The binder covered a surface of mixed character on a class I SAM-dependent methyltransferase from Streptomyces, where β-strands, helices and a short loop presented both hydrophobic and acidic side chains. All structures and binding outcomes described here were computed, not measured.

The target sequence was: MIVVDGDHSAKGVRQDLQWAEEIAAPGAVVVLDDFGDPSWPGIKEALDEHLKDDTRFTYLGKAAHSAFLRAA

The starting binder, an 89-residue minibinder, was: GSLKEVEREIRNIIEKLYLAVRFLRERGIPPRFFRMILRFDEKALGIEGEAFARLLEEVASREFSKRGFDVDVVYDEETGRLIVFVRER

Predicted starting complex, target first:
């Protein structure tokens, strides 16, 4: 599948979240970079979609351009 | 990529690490350990990911050691990601 720049960024976020699900110890805080940039709205949308599904992560909030998650 | 651009990116990442510690403290979460996952663009910076990881680890360790944190940086070649591990002593 060929992904345009914005779509590629969203694809990247989905892959990062899948990887983070695998590596995070229970109770760990995971910080994702490049989150919340208004030039890349697909990044927030990808995280929102991930959090709707079966996930260990709870969204703690955003600071600057970083999203903060806690693994169960 | 110039050395100046590499230095600027390192400073940007260190600032994000400080913001992460502040964010966790403001919410009553002890910043005893966390991980920061960063995208890394070798082409944009003109430096190999492993080399950048070594530089970032050196600078961040110096900055955060003063504050009682250990910092380790891993470049995952398979995913093209930098993983920054921060642990309070």

The first design made the edit M36F in the binder's first strand, and computed binding went down. Neither version settled into a reliable position on the target, so no contact could explain the result. The starting sequence remained the running best.

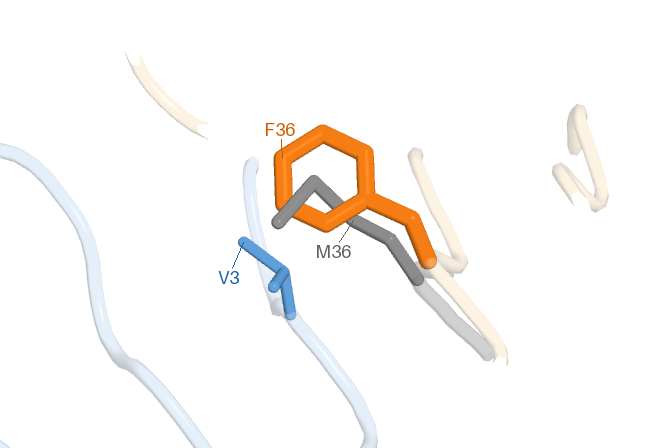
M36F near target V3, with the old binder laid onto the new pose, the old side chain in gray, the new in orange and the target in blue. Here and below, any dashes link polar atoms that lie close in one sampled model; the text counts only contacts that most of the models share.

Next door, R35Q improved the modelled interface and became the running best. The binder now had a defined position: Q35 lay against target A24 and A28 and hydrogen-bonded to the backbone of A25, while its own backbone paired with target V29 and V31. A long, charged arginine had probably suited this largely nonpolar strand edge poorly.

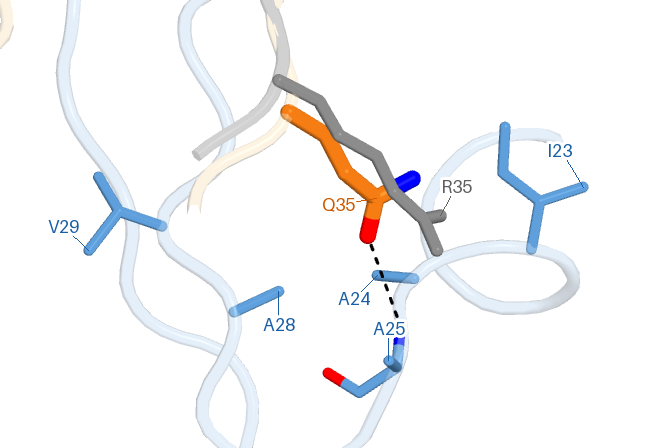
R35Q beside target A24, A25, A28 and V29.

F34M with L45M left computed binding about level, and neither was kept. In the first strand, F34 had rested on target V29, which methionine only grazed, and loop position 45 made no lasting contact. New contacts elsewhere, including backbone pairing between binder F33 and target V29, may have compensated.

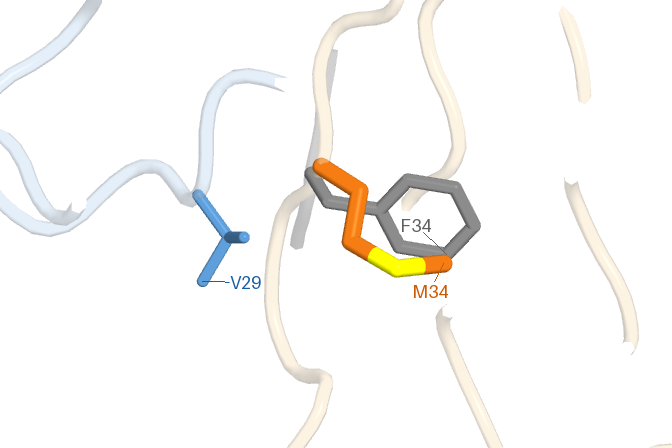
F34M beside target V29.

L19M, in the first helix, made no appreciable difference to the modelled interface and was set aside. Leucine had brushed target A64, whereas the more flexible methionine settled against A63.

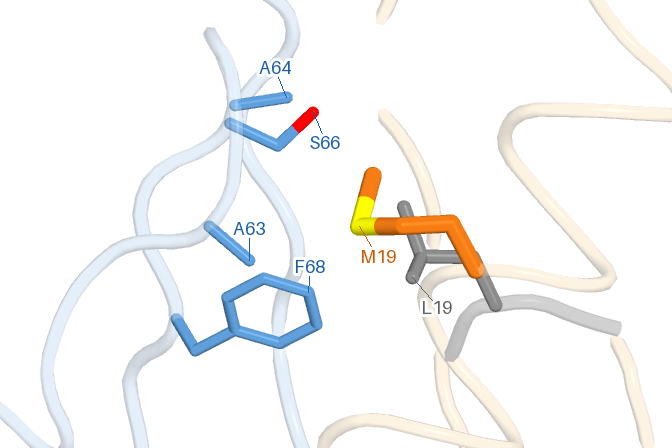
L19M near target A63, A64, S66 and F68.

With the loop edit T79W, computed binding was again essentially unchanged, so the running best stood. Threonine had touched target W19, and the larger tryptophan touched Q15 instead, trading one partner for another.

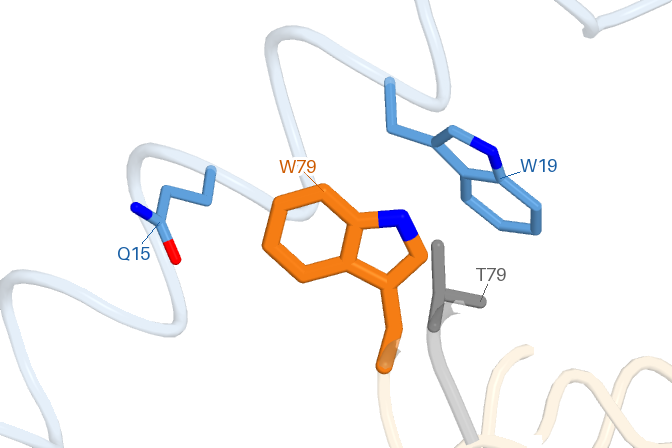
T79W beside target Q15 and W19.

The pair T79R and G80S was computed to be favorable and was carried forward. R79 kept the contact with target W19, S80 in the third strand had no steady partner, and binder F33 gained backbone pairing with target V29. A positive charge may have suited this acidic neighborhood, but the two edits were not tested separately.

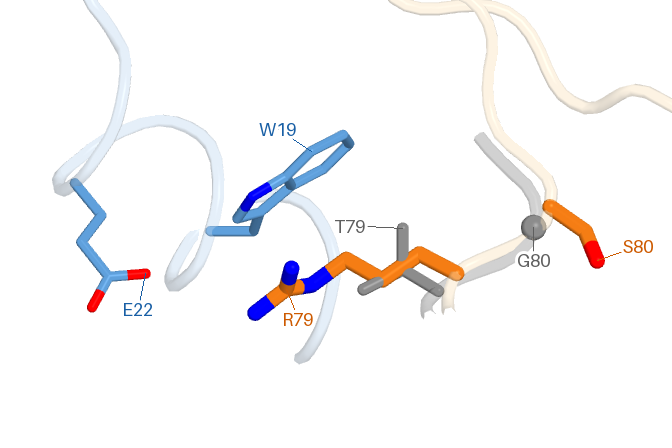
T79R and G80S near target W19 and E22.

A design combining F33Y, F34Q, I37V and R79K made the modelled interface deteriorate sharply and was discarded. Y33 lost the backbone pairing with target V29, and Q34 lost the side-chain contact with it. V37 still touched target W19, as did K79, but it gave up L32 and the backbone bonds to V31 and D33. The binder shifted, and a new salt bridge from its R39 to target D5 did not make up the loss. Disrupted strand pairing was the likely cause, though no single edit could be blamed.

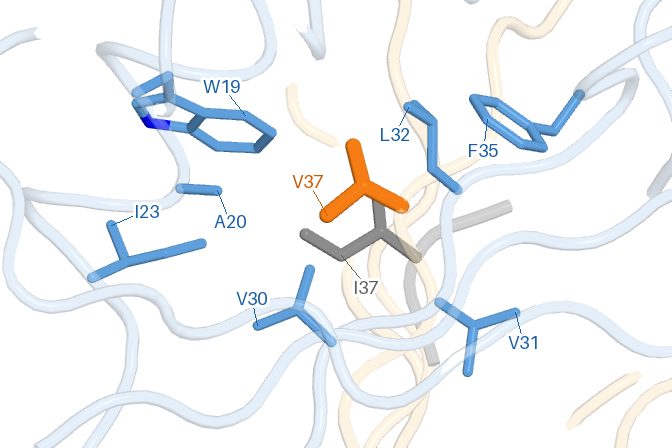
I37V among target W19, I23, V30, V31 and L32.

Q35I with F64L raised computed binding, giving a new running best. Isoleucine gave up the hydrogen bond to target A25 but preserved the backbone pairing with V29 and V31. Its β-branched, nonpolar side chain is well suited to a strand, which may have helped. Position 64, in the second helix, had no steady target contact, but its share of the gain was unknown.

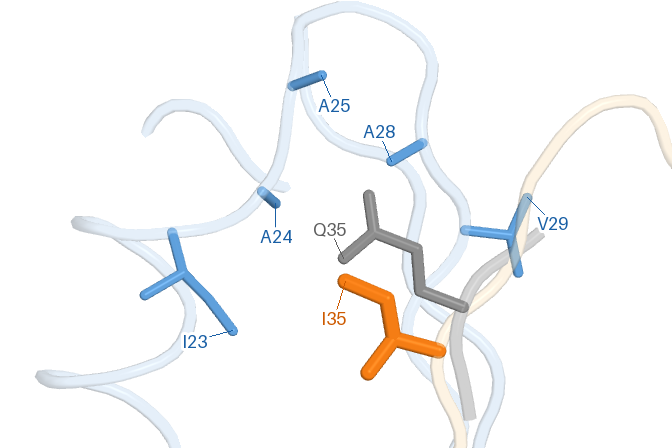
Q35I near target I23, A25, A28 and V29.

L19M and M36F, now tried together, left the modelled interface much as it was and were not adopted. Binder position 19 moved from target A63 to F68, and F36 added target D33 to the V31 contact that methionine had made.

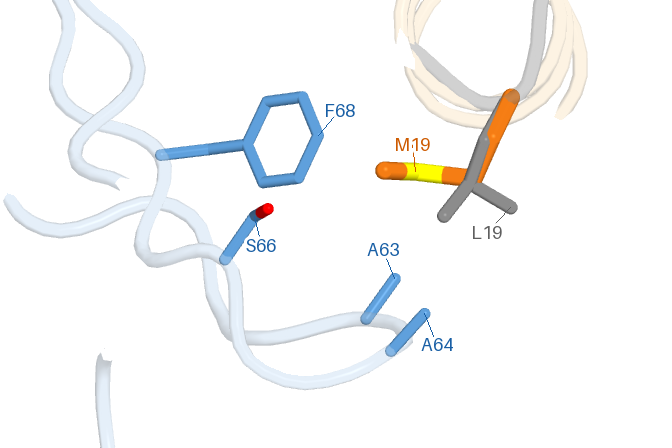
L19M near target A63 and F68.

E7M had no clear effect on computed binding and was dropped. Neither side chain at this position in the first helix engaged the target.

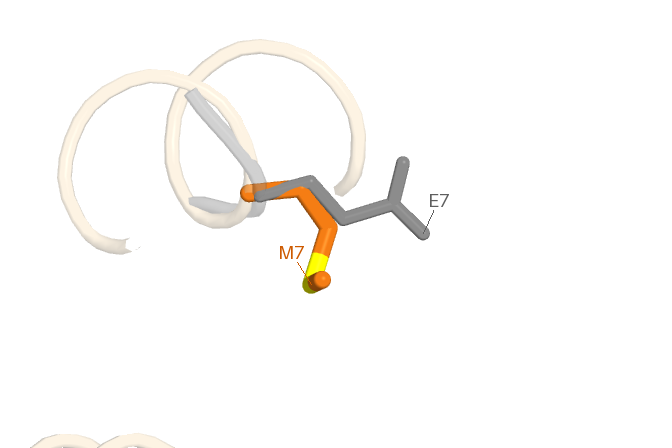
E7M, with no target residue close enough to draw.

In the same helix, I10V was computed to be unfavorable and was rejected. Neither residue had a steady target contact, yet the binder moved: its F23 left target A63, and its I37 lost L32 and the backbone pairing with V31. Removing a methylene group may have altered the binder's internal packing.

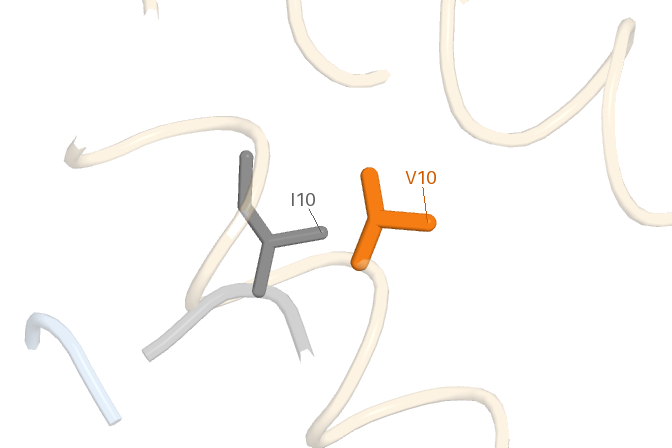
I10V, with no target residue close enough to draw.

The modelled interface improved with L19M, M36F, R39Y and I83D, and all were carried forward. In the first strand, R39 had formed a salt bridge with target D34. Tyrosine instead nestled among target H8, V13, D16 and I43 and hydrogen-bonded to D16, a fitting use of a ring with a polar tip. M19 reached target A63 and F68, F36 reached V31 and D33, and position 83 in the third strand stayed against W19. Since L19M and M36F had been neutral as a pair, the gain probably involved R39Y or I83D, with the contacts pointing toward the tyrosine.

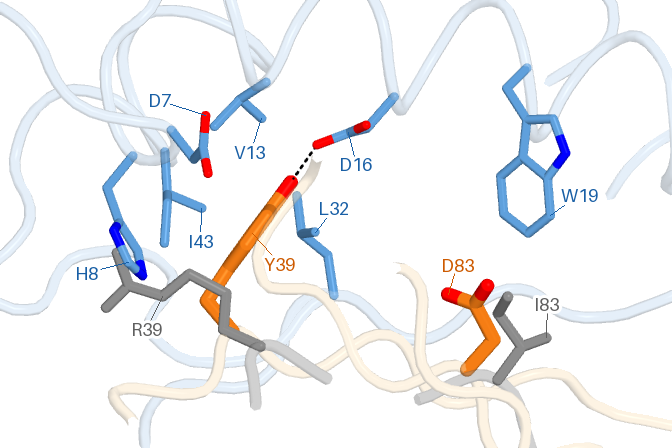
R39Y and I83D among target H8, V13, D16, W19 and I43.

E5D with E77K neither raised nor lowered computed binding noticeably, and the running best was retained. Both positions, in the first helix and a loop respectively, lacked steady target contacts, although binder R79 gained a hydrogen bond to target Q15.

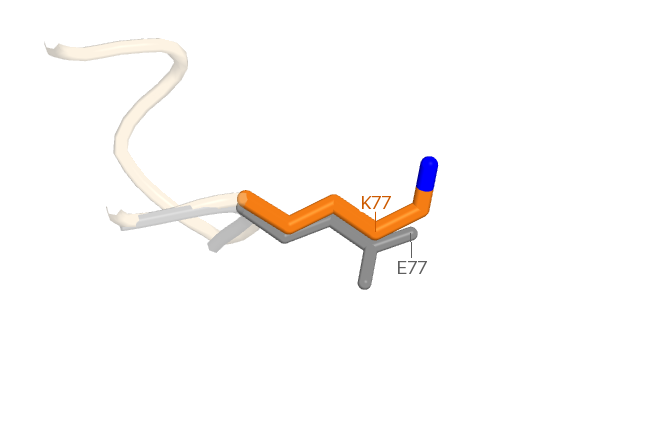
E77K, with no target residue close enough to draw.

Computed binding went down steeply with I14V, I35F, F36M and Y39R, so this design was abandoned. Helix position 14 made no steady contact. Where I35 had touched target I23, phenylalanine also spread over W19, A20, A24 and V30. However, M36 lost target D33, and R39 only skimmed S9, G12 and V13, forfeiting tyrosine's hydrogen bond to D16. Binder R79 also lost its hold on target G12 and D16. Losing the tyrosine or crowding position 35 could each have contributed.

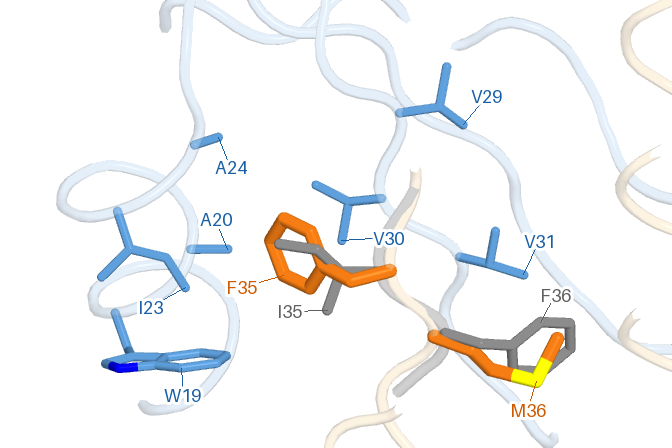
I35F and F36M near target W19, I23, V30 and V31.

I29E with I35M made the modelled interface deteriorate, and neither was kept. Loop position 29 exchanged a hydrophobic contact with target L60 for a salt bridge with R70, while M35 added W19 and V30 to its contact with I23. An exposed salt bridge may have been a poor replacement for nonpolar packing, or methionine may have supported the strand less well.

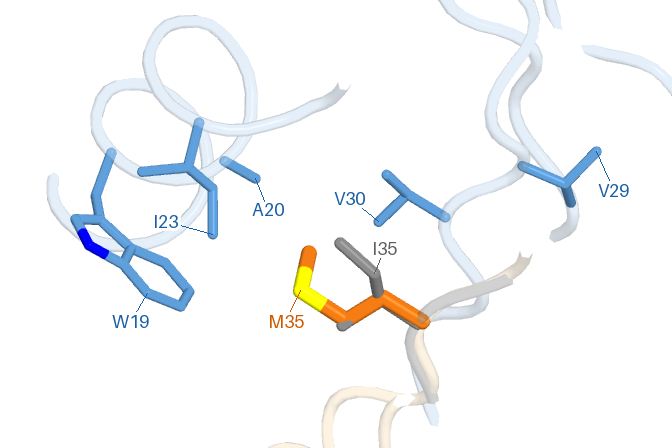
I35M beside target W19, I23, V29 and V30.

D76S, in the second strand, was computed to be favorable and became the running best. Neither residue engaged the target steadily, but nearby binder R79 gained contacts with target D7 and D16. Removing a negative charge may have freed that arginine or eased repulsion from the acidic surface.

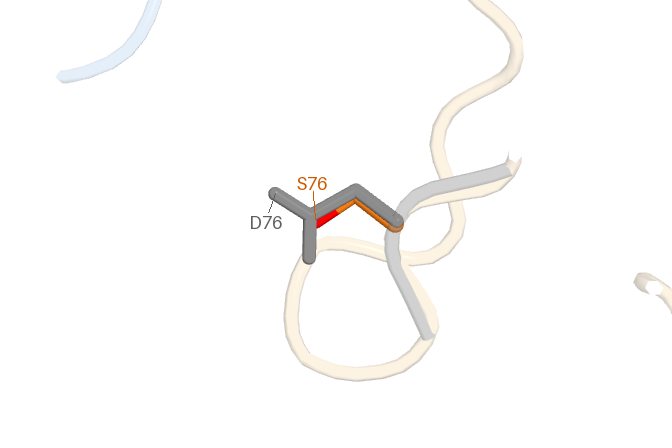
D76S, with no target residue close enough to draw.

L38A lowered computed binding and was not retained. Both side chains at this first-strand position touched target D33, so the contacts alone did not explain the drop, although alanine would bury less surface.

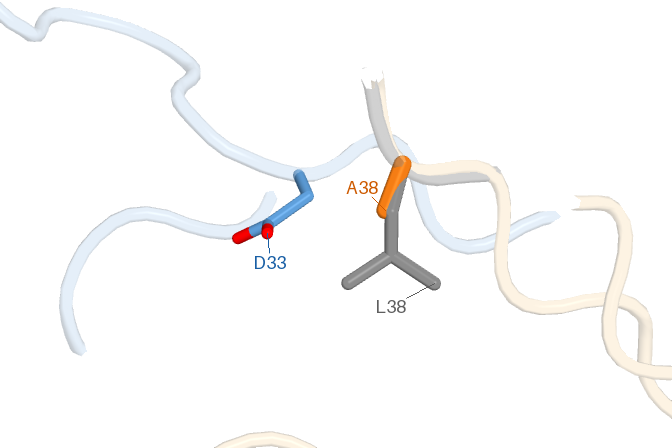
L38A beside target D33.

The best design overall was the one that introduced D76S, with a confidently modelled interface and far better computed binding than the start. Its sequence was: GSLKEVEREIRNIIEKLYMAVRFLRERGIPPRFFIFILYFDEKALGIEGEAFARLLEEVASRELSKRGFDVDVVYSEERSRLDVFVRER

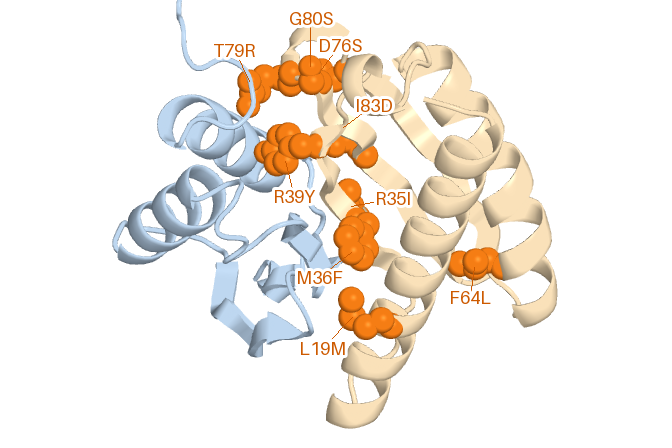
The final complex, with the target in pale blue, the binder in pale orange and side chains that differ from the start as orange spheres.

The predictions favored a binder built around strand pairing, with the backbones of binder F33, I35 and I37 bonded to target V29, V31 and D33. Along that strand they favored hydrophobic side chains, including isoleucine at 35 and 37 and leucine at 38, followed by a tyrosine at 39 that reached target V13, I43 and D16. On one flank, nonpolar binder residues M19, A20, F23 and I29 covered target L60, A63 and F68. On the other, R79 and R81 met the acidic patch of target D7 and D16, with a neutral serine preferred to aspartate at 76. Binder K16 supplied a further salt bridge to target D33.

The predictions argued against arginine at binder position 35, against shortening I10 or L38, and against combinations that loosened the strand pairing or removed Y39. Designs with phenylalanine or methionine at 35 also fared worse than those with isoleucine, though always alongside other edits, a reminder that touching more of the target did not guarantee better computed binding.